# A nanobody against a Chitinophaga YbaK-domain protein

The starting design is a 126-residue nanobody that meets its target mainly through CDR3, with further contacts from CDR1, CDR2 and the N-terminus. The target is a YbaK/aminoacyl-tRNA synthetase-associated domain-containing protein from Chitinophaga. All structures and binding outcomes here are computed, not measured.

Target sequence: MFFVSEIKETEPSEFKTPLQRMVYEMFREKEVKYERVDTDPAITMEDCVRIDERLNVKTVKTLFLCNRQQTNFYLVVTTAEKPFKTSDLSAELEISRLSFAPVDLLKSILGTDVGAVTVFGLMLDKQLNVQLVIDRDVLTEEWYGCSDGTTTSYLKLSTEWVLNEFIPAIGHAPKFVQL

Starting nanobody: QVQLQESGGGLVQAGGSLTLSCAVSGLTSSIVAMGWFRQAPGKEREFVAAIRTSDGKTYYTDSVKGRFTISRDNAKNTVFLQMNSLKPEDTAVYYCAALPPSSRGLVAKPGEYQYWGQGTQVTVSS

In silico complex, binder last:
């Protein structure tokens, strides 16, 4: 049976990754309000539905892409239900062909493992080498659901806070697209 | 950038066995799981099995558990599906697919897979 905890407003008692620790340290320092759940790793659509139902949020899909030479990187946030095609994104951005970035670069640049890609990985991108790209459909939701940097804990945050407080605070400027 | 080619399909009698192969080429460092899906005439593609590349963990749909085994040969960039105790209801076109990294590792959701082979027909006669 897929496990989802009750809603919590407190941080985990132990952190599984350095990025997860950084997320909650930042939440504490900035007095961020959030809800979260602990889960088993999600592997099916039904698992994701159970997370979204418990948090009463639509969790986003977050993808890490690069150009052929692996010199330009993109973190893309879109809605979970949409099929994603790299060609649609490259057309919207008016750039050459994109591919999914190698897993080793995901880990070294964003500090996340497979299945835990999250906007919070941008805290590690001090040189602003990653372009954040946000699908406008994400902006229609009052609440933003995402991983906390692990595959076993998920957050509900204000969309306004993510866009107007978090992203500017880490020095990033998103590009908005319609996917 | 990732190309997949299935082989090993064919006609087999009920109770028989087949091994499907999927040759993987191109930018394989961006693949986090390999999966097998199948589509019978008039039906949607359905999940059969997947293998996660980081640790080799495997996943199966209930109807094939104990009969099918997914495996991977890293040296040859090949994924296999060993199908034993085949039944007529296993008749379908079988597709190999590759999953890129994302915020979730949904190995059983076909819409998350970005790369697909052309398919190989498996027919199980009674």

Numbering is sequential along each chain, with no antibody scheme applied. In the binder's CDR3, Ser103 hydrogen-bonds to the backbone of target Val60 and Thr62, Arg104 forms a salt bridge with target Asp52, and Leu106 rests against target Ala42, Ile43, Thr44 and Cys48. Binder Ser30, Pro100, Pro101 and Gln114 gather around target Phe100.

Each candidate carries one or two replacements in the binder and is compared with the template, the best design so far.

## The centre of CDR3

Ser103→Asp with Arg104→Leu yields a binder predicted to be looser. No reliable pose emerges, so the new contacts are unknown. The pair removes a hydrogen-bonding hydroxyl and the charge facing target Asp52, and either loss could matter.

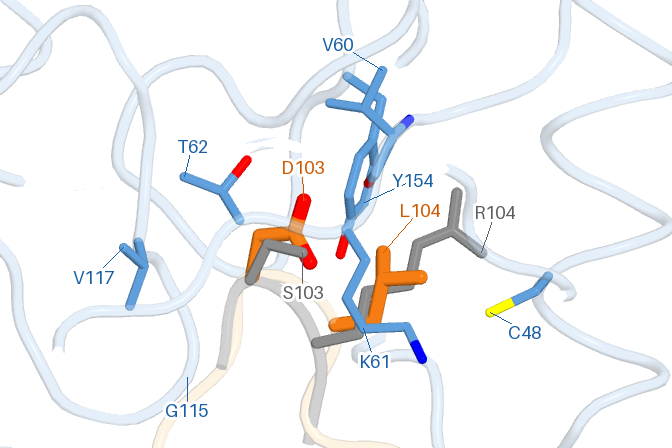
Ser103→Asp and Arg104→Leu near target Val60, Lys61 and Thr62, with old side chains gray, new ones orange and target residues blue. These views use one predicted model apiece and draw its polar contacts as dashes; the text goes by what most predictions agree on, which may be fewer bonds.

With Gly105→Ile, the modelled association improves greatly. Glycine only grazes the target, whereas isoleucine lies against target Val114 and Gly115, probably burying nonpolar surface that was left uncovered. Binder Pro101 also reaches target Val114, and Ser102 gains a backbone hydrogen bond to target Val117, although Ser103 and Arg104 give up contacts with target Val60 and Cys48, respectively. This candidate becomes the template.

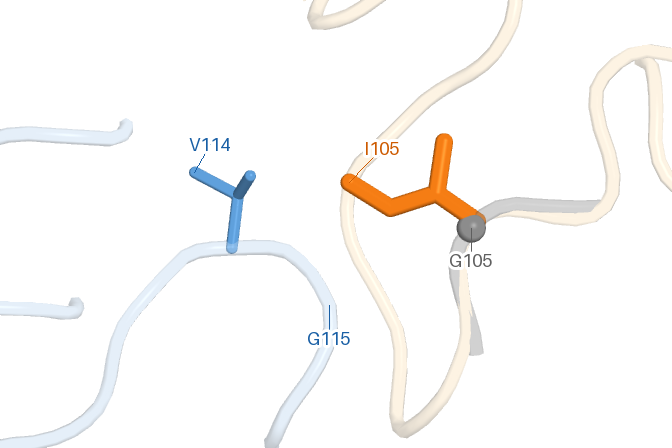
Gly105→Ile beside target Val114 and Gly115.

The predicted effect of Ser102→Arg is reduced engagement. Arginine still touches target Leu63, but it loses the backbone bond to target Val117 and brings a positive charge near target Lys61. Repulsion and crowding are both plausible costs.

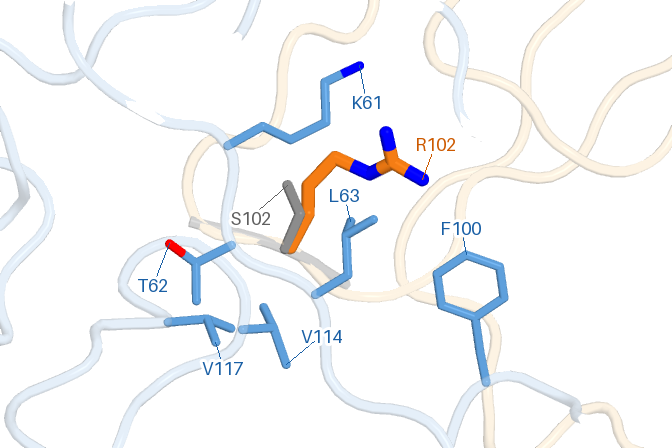
Ser102→Arg near target Lys61, Leu63 and Val117.

## CDR2 and CDR3 around target Ile43 and Val114

For Ser54→Ile with Ala108→Lys, the computed outcome is an improvement. In CDR2, isoleucine reaches target Val114, where serine had no lasting contact. In CDR3, Lys108 loses alanine's backbone bond to target Ile43 and finds no steady partner in this model. The added nonpolar contact may explain the gain, but neither replacement is tested alone. Both enter the template.

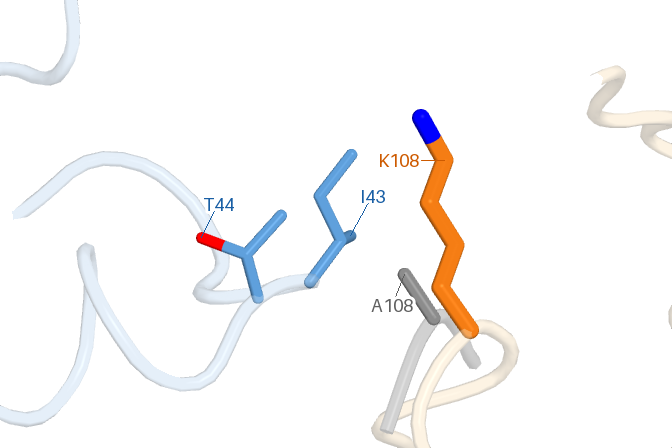
Ala108→Lys beside target Ile43 and Thr44.

Tyr59→Val with Arg104→Pro is predicted to destabilize the complex severely, leaving no dependable pose. In the template, CDR2's Tyr59 leans on target Ile43, and Arg104 now touches target Ala80 and bonds to its backbone. Valine has less reach than tyrosine, while proline restricts the loop and lacks a backbone NH, so either could be responsible.

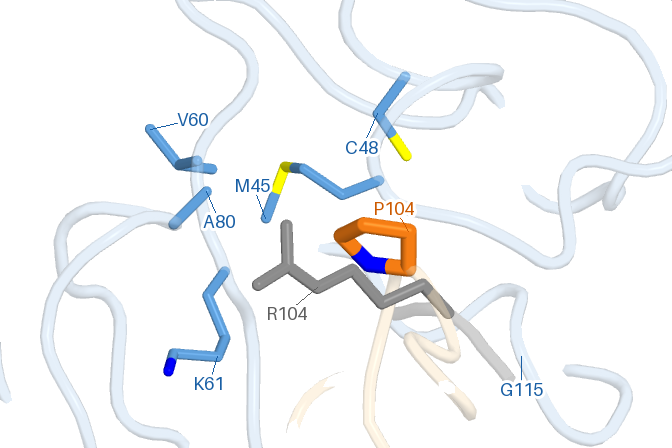
Arg104→Pro among target Cys48, Lys61, Ala80 and Gly115.

## CDR3 along target Thr62, Leu63 and Phe100

Ser102→Gly yields a binder of about the same predicted strength, and the template is retained. Glycine gives up the contact with target Leu63 but keeps the backbone bond to target Val114 and adds others to Ala116 and Val117. This position appears to work largely through its main chain.

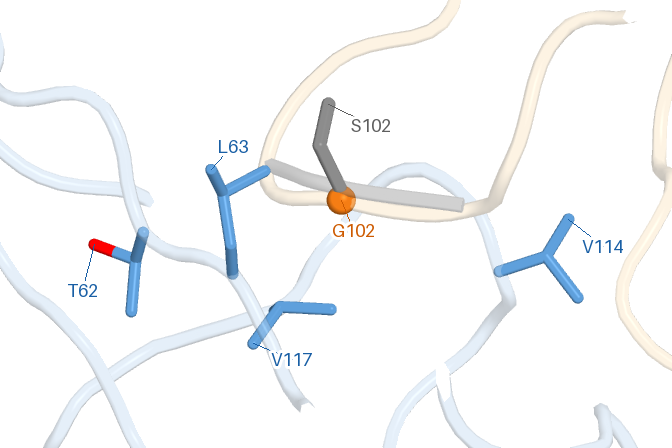
Ser102→Gly near target Leu63, Val114 and Val117.

With Pro100→Leu and Tyr115→Ala, the modelled association deteriorates. Leucine contacts target Phe100 as proline did, while alanine loses tyrosine's marginal touch there. Nearby, binder Pro101 trades target Leu106 and Val114 for Phe100, and Ser30 slips off that ring. The original residues may help hold the loop's shape.

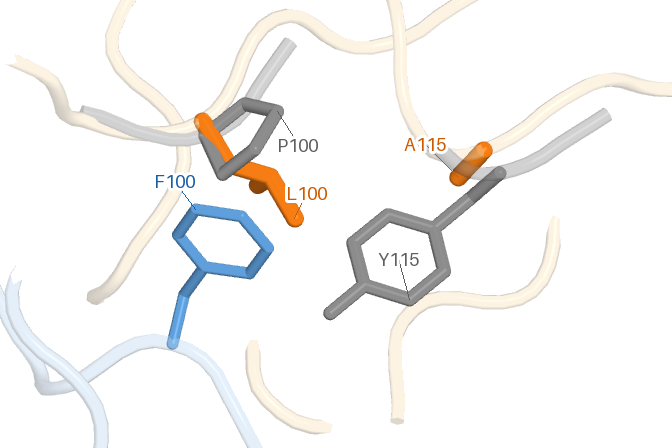
Pro100→Leu and Tyr115→Ala around target Phe100.

The effect of Thr53→Val with Ser102→Gly is predicted engagement comparable to the template's, and neither is kept. Gly102 makes the same backbone bonds as it does alone, and CDR2 position 53 has no steady target contact with either side chain. The valine therefore appears neutral.

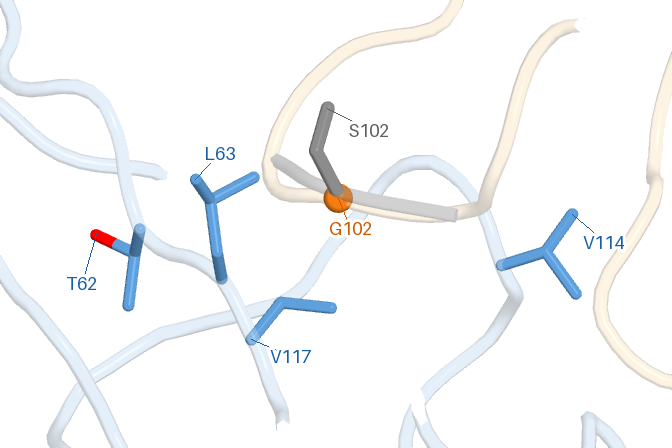
Ser102→Gly with target Thr62, Leu63, Val114 and Val117.

For Ser103→Gly with Arg104→Asn, the computed outcome is a large loss. Gly103 keeps the main-chain bond to target Thr62 but loses serine's side-chain bond there and its packing against Thr62 and Val117. Asn104 exchanges the contacts with target Ala80 for a backbone bond to target Gly115. Main-chain bonds alone seem insufficient to secure this pair.

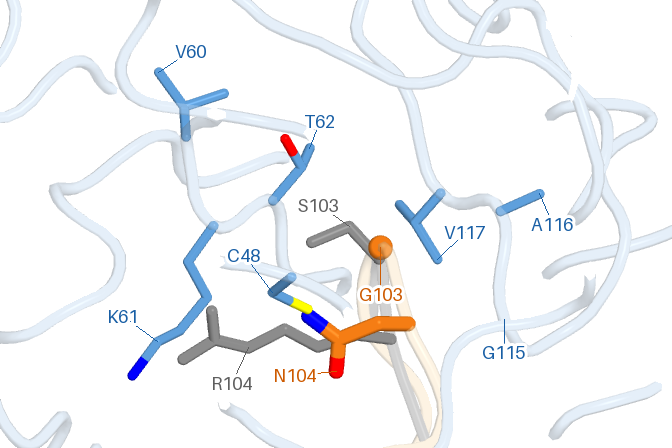
Ser103→Gly and Arg104→Asn near target Thr62, Gly115 and Val117.

Ser29→Tyr with Ser102→Tyr is expected to destabilize the complex markedly. In CDR1, Tyr29 keeps the backbone bond to target Val103 and adds contacts with target Gln70 and Pro102. Tyr102 presses on target Lys61, Leu63 and Phe100, and its backbone bond moves from target Val114 to Gly115. Binder Pro101 loses target Leu106 and Val114, suggesting that the added bulk displaces the loop.

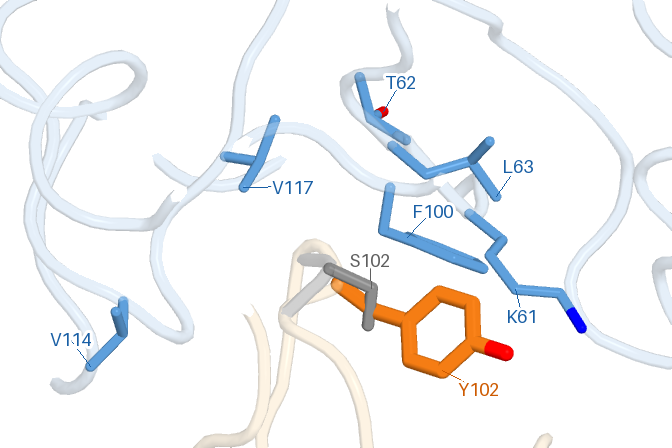
Ser102→Tyr among target Lys61, Leu63 and Phe100.

## The Ile43–Cys48 patch

Leu106→Ala yields a much looser binder in the prediction. Leucine fits against target Ile43, Thr44, Met45 and Cys48, while alanine scarcely reaches this patch. New contacts from binder Ser103 and Arg104 do not compensate. This single replacement points to Leu106 as a hydrophobic anchor.

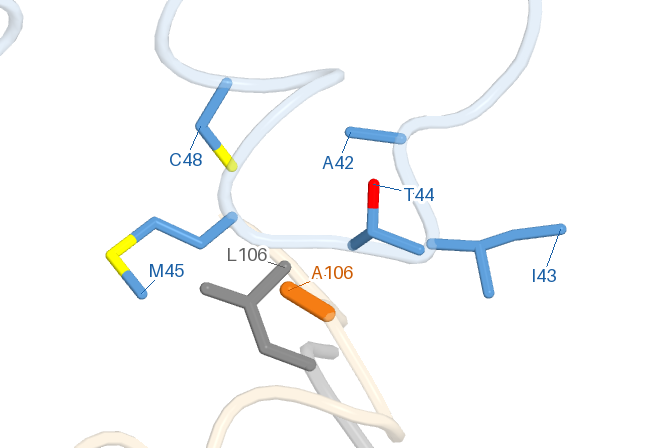
Leu106→Ala beside target Ile43, Thr44, Met45 and Cys48.

## The end of CDR3 and target Thr86

With Ser29→Met and Gln114→Phe, the predicted association weakens. Met29 preserves the backbone bond to target Val103. Phe114 retains contact with target Phe100 and adds Thr86, but it cannot make glutamine's hydrogen bond to the backbone of target Phe84. That lost bond may be the cost, though methionine could share the blame.

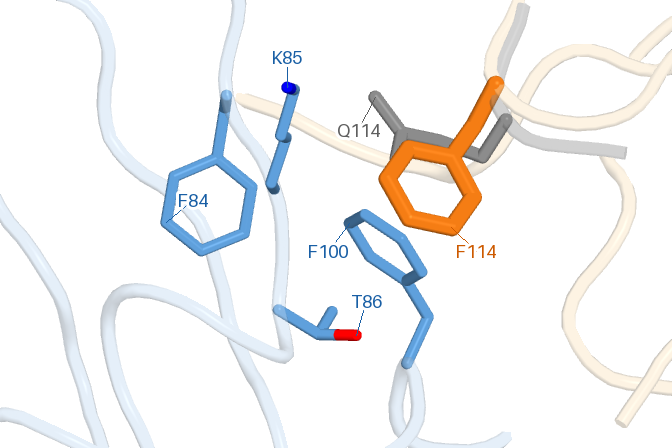
Gln114→Phe near target Phe84, Thr86 and Phe100.

The computed effect of Lys109→Ala with Gln114→Tyr is greatly improved engagement. Ala109 largely gives up lysine's contact with target Met45, while binder Val107 and Lys108 settle against target Ile43. Tyr114 lies against target Lys85 and Phe100 and replaces the Phe84 bond with bonds to both the backbone and side chain of target Thr86. A ring with a hydroxyl plausibly supplies what phenylalanine lacks, although the differing partner replacements prevent a clean comparison. Both changes join the template.

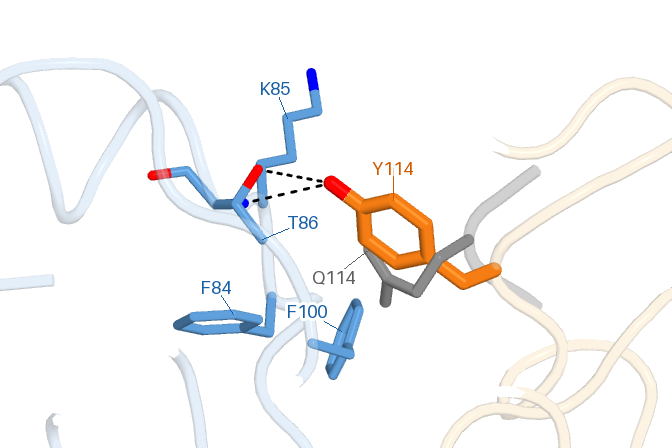
Gln114→Tyr near target Lys85, Thr86 and Phe100.

## Around target Lys61 and the loop flanks

For Ser102→Arg with Ile105→Met, the predicted outcome is a loss. Arg102 again sits near target Lys61, and Met105 covers target Val114 but not Gly115. Binder Arg104 also loses its bond to target Ala80. Arg102 is unfavorable even alone, so methionine's share is uncertain.

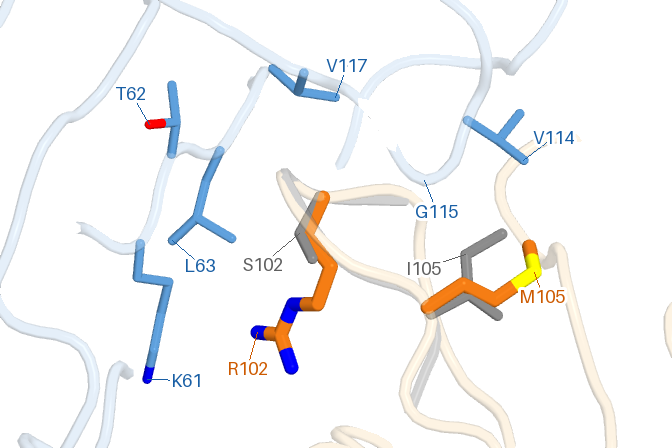
Ser102→Arg and Ile105→Met near target Lys61, Val114 and Gly115.

Tyr59→His with Ser103→Gln leaves the modelled stability of the complex about unchanged, and the template stands. Histidine keeps a ring against target Ile43. Gln103 loses serine's main-chain bond to target Thr62, but its side chain still bonds to that residue's backbone and also touches target Lys61. Each replacement seems to preserve enough of the original role.

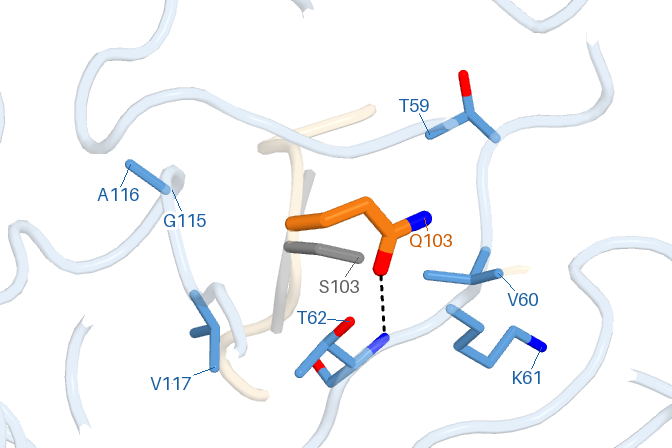
Ser103→Gln near target Lys61 and Thr62.

Leu27→Arg with Lys108→Leu yields a binder predicted to be equivalent, and neither is adopted. In CDR1, leucine hardly meets the target, whereas Arg27 bonds to the backbone of target Arg68 but approaches its like charge. Leu108 reproduces the backbone bond to target Ile43 and the packing on Ile43 and Thr44 that Lys108 makes in this template, suggesting that the charge is dispensable. Binder Glu112 loses its salt bridge to target Lys61, so gains and losses may cancel.

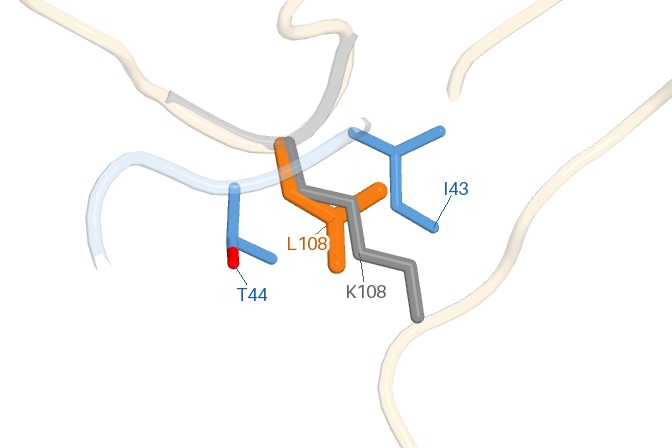
Lys108→Leu beside target Ile43 and Thr44.

## What the target asks of a binder

The best design carries Ser54→Ile, Gly105→Ile, Ala108→Lys, Lys109→Ala and Gln114→Tyr. It is predicted to bind far better than the starting nanobody, with a confidently modelled interface, although Ile54 has no steady target contact in that model.

Final nanobody: QVQLQESGGGLVQAGGSLTLSCAVSGLTSSIVAMGWFRQAPGKEREFVAAIRTIDGKTYYTDSVKGRFTISRDNAKNTVFLQMNSLKPEDTAVYYCAALPPSSRILVKAPGEYYYWGQGTQVTVSS

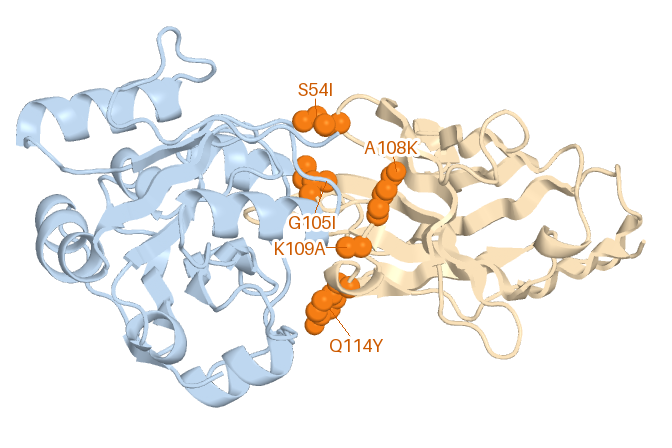
The final complex, with the target pale blue, the binder pale orange and side chains that differ from the start as orange spheres.

The predictions favor a CDR3 with two aliphatic anchors: isoleucine at binder position 105 against target Val114 and Gly115, and leucine at 106 on the Ile43–Cys48 patch. They also favor Tyr114, in company with Ala109, combining packing on target Phe100 with hydrogen bonds to target Thr86.

Binder position 102 suits serine or glycine, which bond to the backbone of the target's Val114–Val117 loop. Position 103 appears to want a neutral hydrogen-bond donor for target Thr62, and position 59 a ring against target Ile43. Arg104 and Pro100 are best retained, since every candidate replacing them fares worse, though always alongside another change. Positions 53 and 108 look more tolerant.

The models argue against bulk or positive charge at binder position 102, against shortening Leu106, and against trading the hydrogen bond at binder position 114 for a purely nonpolar ring.